A binder for the roadblock dynein light chain faces a mixed chemical problem. The site spans strands and helices, with oily side chains, backbone hydrogen-bonding groups and charges close together, and any polar group that gets covered must give up its water.

The target sequence: MAEVEETLKRIQSQNGVQGIIIVNAEGIPIKTTLDNASTVQYAGLIHQLVMKARSTVRDIDPQNDLTFLRIRSKKNEIMIAPGESEHIRTIS

The starting design, a 69-residue minibinder: SAVIINLIQPPVPPSGGGKSPEEKNAEYLEKEMLKLRSQMTEEEADKLRKEYLEKLKKEEKKENKGKNN

Every structure and binding outcome here comes from computation, not measurement. Each variant is made from, and compared with, the current lead, which is initially the starting design. Replacements are always in the binder.

## Variant 1: N25K and E32K

Problem: In the first helix, Asn25 hydrogen-bonds to the backbone of target Asn15, while Glu32 forms a salt bridge with target Arg10. Do N25K and E32K weaken or strengthen the predicted grip?

Solution: Neither, so the lead stays. Lys25 keeps the hydrogen bond, and Lys32 faces Arg10 with a like charge. The salt bridge may matter little, or other changes may offset its loss.

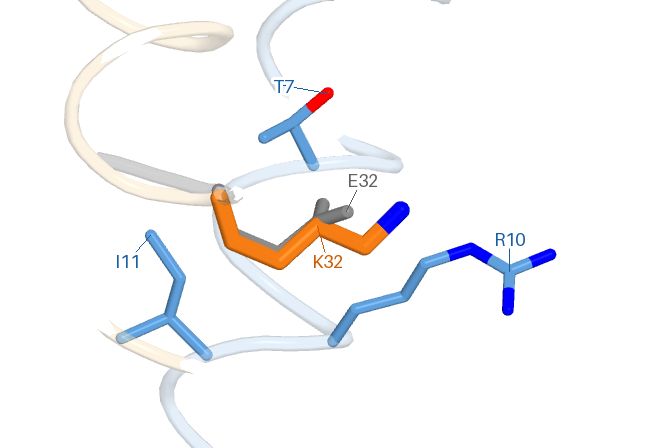
E32K beside target Arg10 and Ile11, with the old side chain gray, the new one orange and target residues blue. Here and below, any dashes link polar atoms that lie close in one sampled model; the text follows the consensus of the predictions, so the two can differ.

## Variant 2: N6I

Problem: Asn6, in the binder's strand, makes backbone hydrogen bonds with target Gln18 and Gly19. Is N6I tolerated without loss of predicted affinity?

Solution: Yes, and it even improves, making this the current lead. Ile6 pairs its backbone with target Ile21 and nestles against Ile21 and Ile46. A branched, nonpolar side chain probably suits both the strand and these oily neighbours, and the pairing moves along the target.

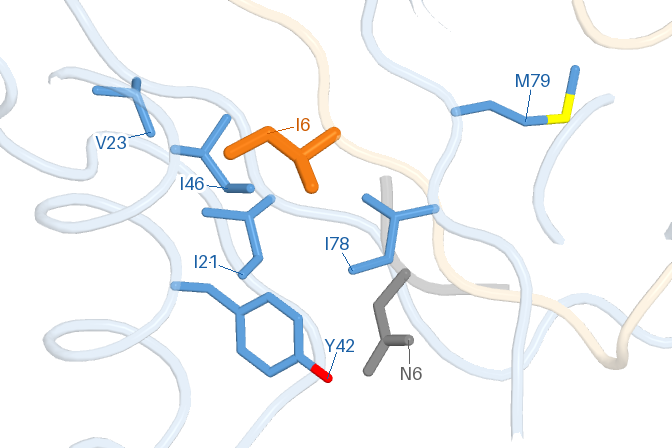
N6I near target Ile21 and Ile46, with the old binder laid onto the new pose.

## Variant 3: I4V and Y52E

Problem: Ile4 touches target His47 and Pro82. Tyr52, in the second helix, covers target Pro29, Ile30 and Thr32 and hydrogen-bonds to Asn36. Do I4V and Y52E give better predicted affinity than the current lead?

Solution: No, poorer. Val4 loses His47, and Glu52 only grazes the target. Either loss of packing could be responsible.

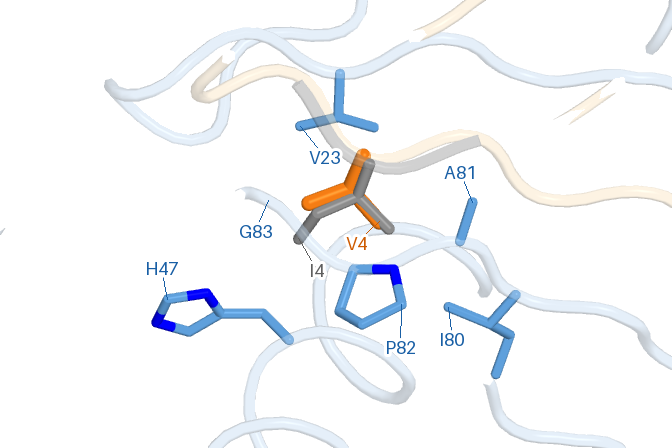
I4V near target His47 and Pro82.

## Variant 4: Q9N

Problem: Gln9 ends the strand with a backbone hydrogen bond to target Glu77. Does Q9N loosen or tighten the modelled grip?

Solution: It loosens it. Asn9 keeps that bond, but binder Val12 loses its own to Glu77. Asparagine's lower preference for strands may contribute.

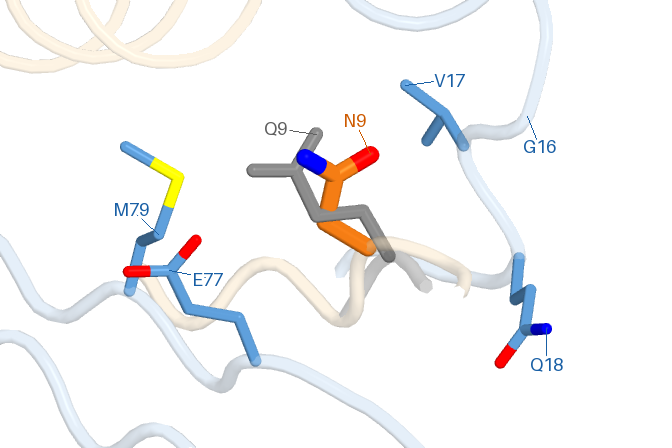
Q9N beside target Glu77 and Met79.

## Variant 5: L36Q

Problem: Leu36, in the first helix, rests against target Val4, Thr7, Leu8 and Ile11. Can the binder accept L36Q without losing predicted affinity?

Solution: No, the loss is large. Gln36 hydrogen-bonds to Thr7 but gives up Leu8 and Ile11. One hydrogen bond apparently cannot pay for putting an amide on this greasy patch.

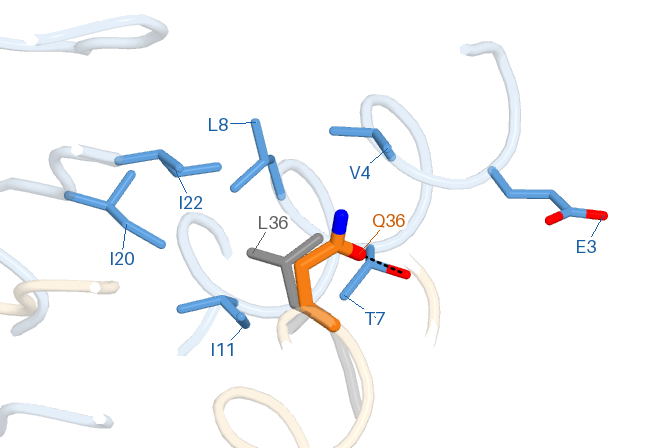
L36Q among target Val4, Thr7, Leu8 and Ile11.

## Variant 6: I5K

Problem: The strand's Ile5 contacts target Ile20, Ile22 and Ala81. Is I5K expected to bind better than the current lead?

Solution: No, worse. Lys5 keeps the backbone bond to Ala81 but none of the packing, probably because a charged side chain is unwelcome among these hydrocarbons.

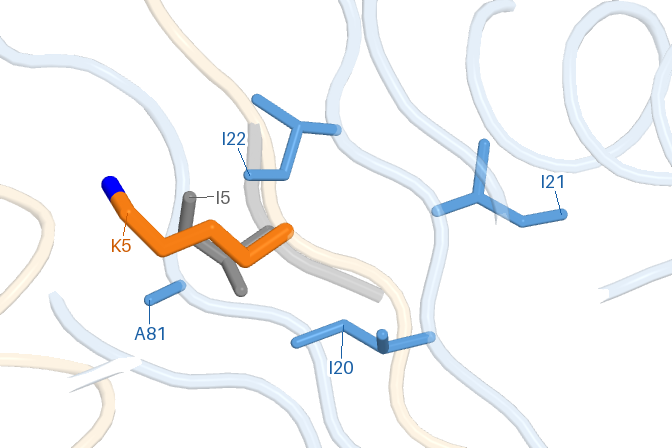
I5K near target Ile20, Ile22 and Ala81.

## Variant 7: Q9V

Problem: Gln9 holds target Glu77 through its backbone alone. Does Q9V weaken or strengthen the computed grip?

Solution: It is essentially unchanged, and the lead stays. Val9 adds packing against target Glu77 and Met79, but binder Val12 loses its bonds to Arg72 and Glu77. The effects may cancel.

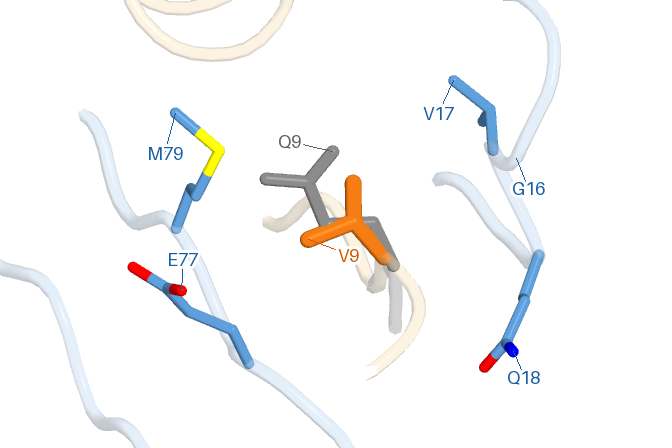
Q9V beside target Glu77 and Met79.

## Variant 8: V3L and N25Q

Problem: Val3, just before the strand, touches target Ile22, and Asn25 now only brushes target Gln14 and Asn15. Are V3L and N25Q tolerated in the prediction?

Solution: No, affinity drops. Leu3 leaves Ile22 for target Asn24 and Gly83, Gln25 bonds to Asn15's backbone, and binder Ser1 releases target Glu84. A rearranged chain end might be the cost, though neither replacement is isolated.

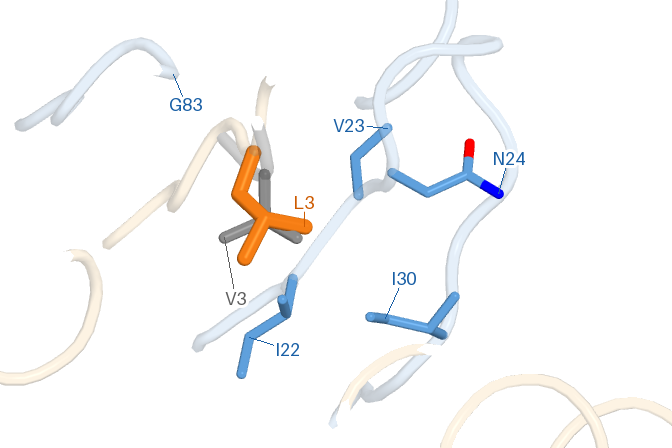
V3L near target Ile22, Asn24 and Gly83.

## Variant 9: Q9M and K24L

Problem: Gln9 pairs with target Glu77, while Lys24, in the first helix, has no lasting contact with the target. Do Q9M and K24L beat the current lead's predicted affinity?

Solution: Yes, and both are carried forward. Met9 lies against target Glu77 and Met79, binder Leu7 gains target Ile11 and Ile20, and Leu24 stays clear. Valine made similar contacts without a gain, so keeping Val12's bonds may matter, or Leu24 may help indirectly.

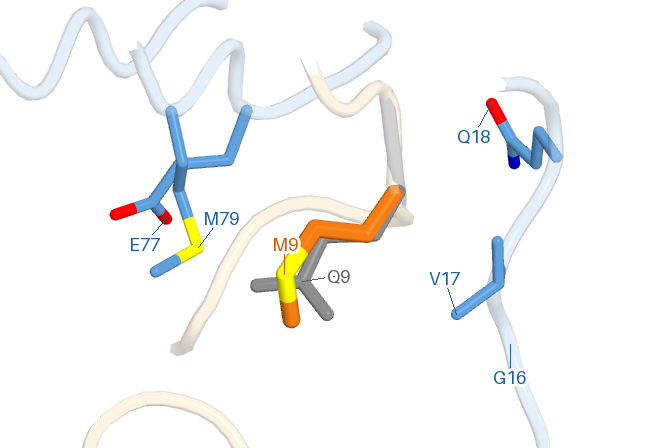
Q9M beside target Glu77 and Met79.

## Variant 10: I5M and P11Q

Problem: Ile5 touches target Ile20, and Pro11, in the loop after the strand, meets target Lys75 and Asn76. Do I5M and P11Q weaken or strengthen the predicted hold?

Solution: They weaken it greatly. Met5 loses Ile20, although Gln11 adds contact with target Arg72 and a backbone bond to Lys75. Lost packing or a floppier loop could explain it.

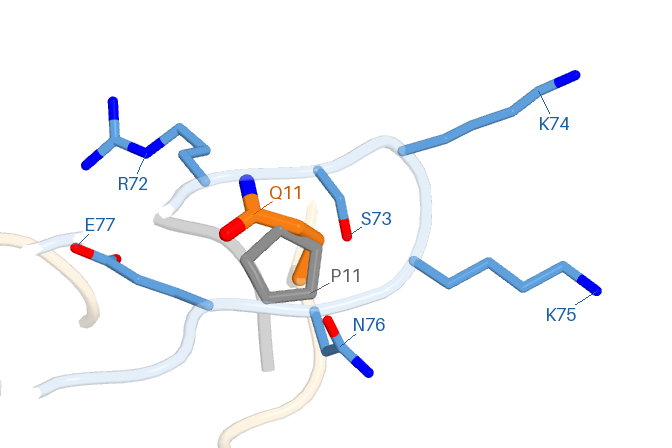
P11Q near target Arg72, Lys75 and Asn76.

## Variant 11: M9Q and Y52A

Problem: Met9 leans on target Glu77 and Met79, and Tyr52 on Pro29, Ile30 and Thr32. Does predicted affinity survive M9Q and Y52A intact?

Solution: No, it falls. Gln9 keeps only its backbone bond, and Ala52 scarcely reaches the target. Both remove packing, so either may contribute.

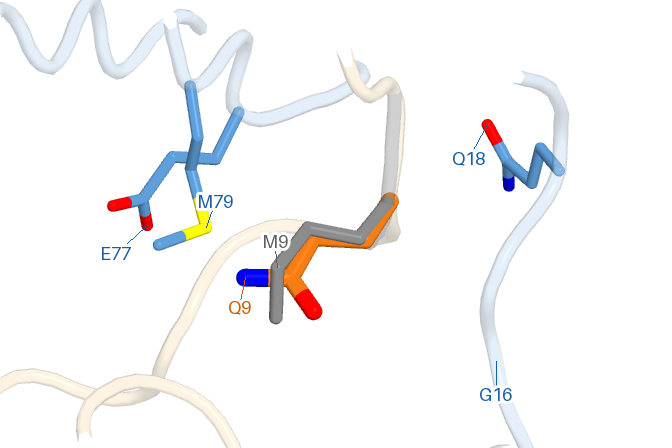
M9Q beside target Glu77 and Met79.

## Variant 12: V12H and E32K

Problem: The backbone of loop residue Val12 bonds to target Arg72 and Glu77, and Glu32 pairs with target Arg10. Do V12H and E32K improve on the current lead's computed affinity?

Solution: No, it is poorer. His12 loses both bonds, and Lys32 again faces Arg10. E32K appeared in a neutral variant earlier, so suspicion leans toward V12H, without proof.

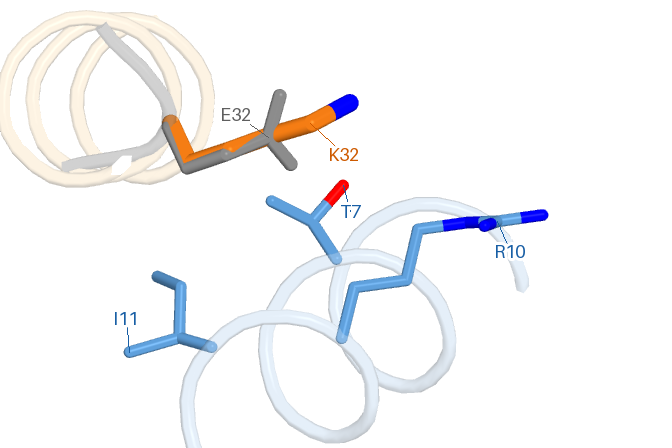
E32K beside target Arg10 and Ile11.

## Variant 13: S1P and M9R

Problem: Ser1 hydrogen-bonds through its backbone to target Glu84, and Met9 sits on target Glu77 and Met79. Do S1P and M9R loosen or tighten the modelled grip?

Solution: They loosen it. Pro1 makes no stable contact. Arg9 gains a salt bridge with Glu77 but approaches target Arg70, so repulsion may compound the lost terminal bonds.

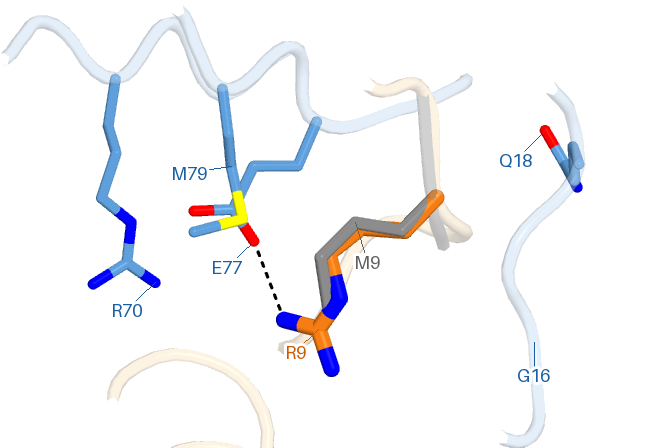
M9R near target Arg70, Glu77 and Met79.

## Variant 14: V12L and L48T

Problem: Val12 bonds to target Arg72 and Glu77, while Leu48, in the second helix, touches target Ile30. Are V12L and L48T tolerated without loss of predicted affinity?

Solution: No, much is lost. Leu12 still touches Glu77 but loses both hydrogen bonds. Thr48 keeps Ile30, yet binder Tyr52 releases target Asn36. Both loop and helix may be unsettled.

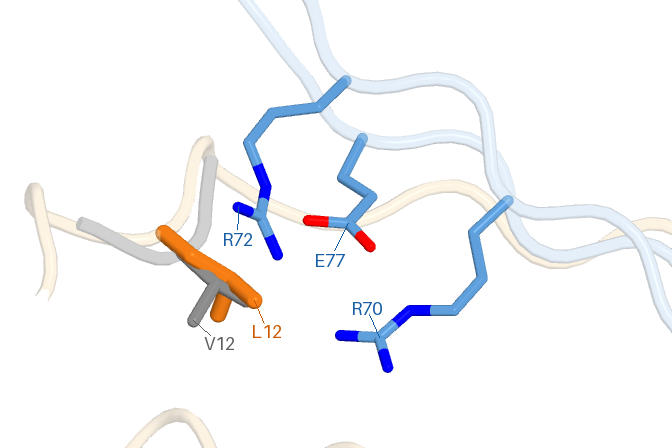
V12L near target Arg72 and Glu77.

## Variant 15: L7R

Problem: Leu7, mid-strand, is surrounded by target Ile11, Val17, Ile20 and Met79. Is L7R predicted to bind better than the current lead?

Solution: No, far worse. The pose shifts, and Arg7 forms a salt bridge with target Glu77, close to Arg70 and Arg72. The oily pocket probably rejects the charge, displacing the strand.

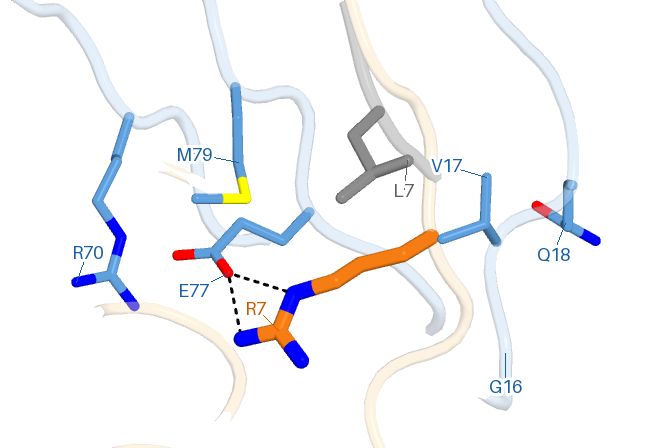
L7R near target Arg70, Glu77 and Met79, with the old binder laid onto the new pose.

## Variant 16: E23W

Problem: Glu23, in the first helix, makes a salt bridge with target Arg70. Does E23W weaken or strengthen the predicted grip?

Solution: It weakens it. Trp23 finds no lasting partner, so the charge pair is likely lost with nothing in return.

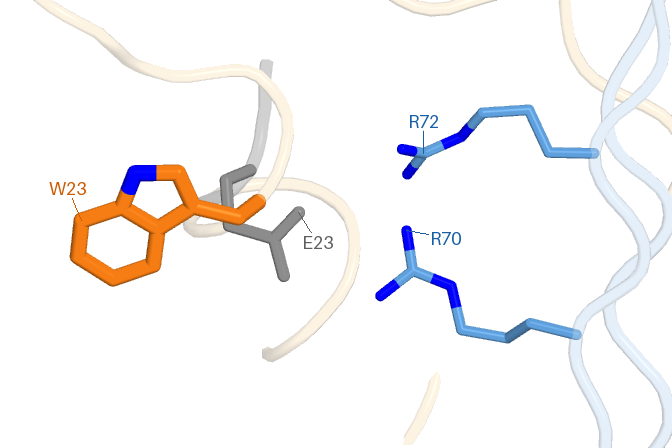
E23W near target Arg70 and Arg72.

## Variant 17: I8W

Problem: The strand's Ile8 pairs with target Gln18 and Gly19 and contacts Tyr42 and Asn76. Can the binder take I8W with no loss of computed affinity?

Solution: No, it drops sharply. Trp8 pairs with target Glu77 instead, and binder Ile4 trades target Val23 for Ala81. The bulky ring seems to force the strand out of register.

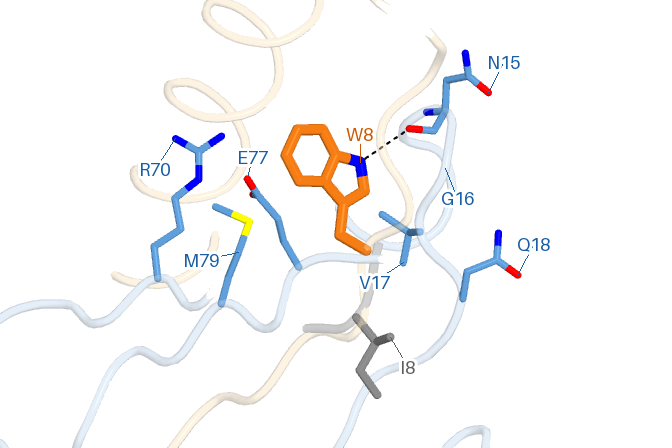
I8W near target Val17, Gln18, Glu77 and Met79.

## Variant 18: L7F and R37L

Problem: Leu7 fills the pocket of target Ile11, Val17, Ile20 and Met79. Arg37, in the first helix, hydrogen-bonds to the backbone of target Pro82. Do L7F and R37L give better predicted affinity than the current lead?

Solution: No, far poorer. Phe7 loses its packing with Met79, and Leu37 swaps the hydrogen bond for contact with target Ala81, Pro82 and Gly83. Crowding by the ring or the missing bond could be responsible.

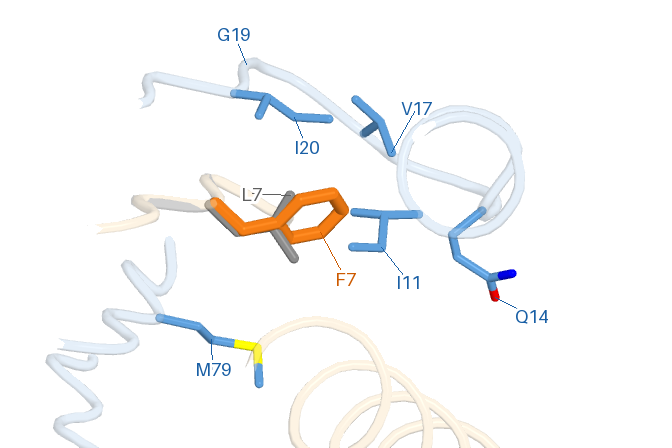
L7F among target Ile11, Val17, Ile20 and Met79.

## What the target wants

The best design is variant 9, carrying N6I, Q9M and K24L. Its interface is modelled with confidence, and it is predicted to bind far better than the start.

Its sequence: SAVIIILIMPPVPPSGGGKSPEELNAEYLEKEMLKLRSQMTEEEADKLRKEYLEKLKKEEKKENKGKNN

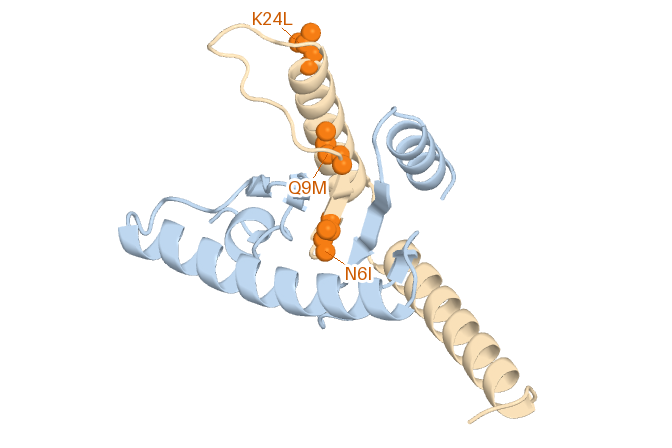
The final complex, with the target pale blue, the binder pale orange and side chains that differ from the start as orange spheres.

The predictions favor a nonpolar binder strand that pairs its backbone with target strands on both sides. Isoleucine suits positions 5, 6 and 8, facing target Ile20, Ile21 with Ile46, and Tyr42 respectively, while Leu7 fills the oily pocket. On the first helix, Leu36 covers target Val4 and Leu8, and Glu23 supplies an acid for target Arg70. Met9, the loop hydrogen bonds of Val12 and the broad ring of Tyr52 also look worth keeping, though that evidence comes from paired replacements.

The predictions disfavor charged or polar side chains at binder positions 5, 7 and 36, and tryptophan at 8 or 23. Here, a new salt bridge or hydrogen bond is not expected to repay the loss of well-fitted hydrophobic packing.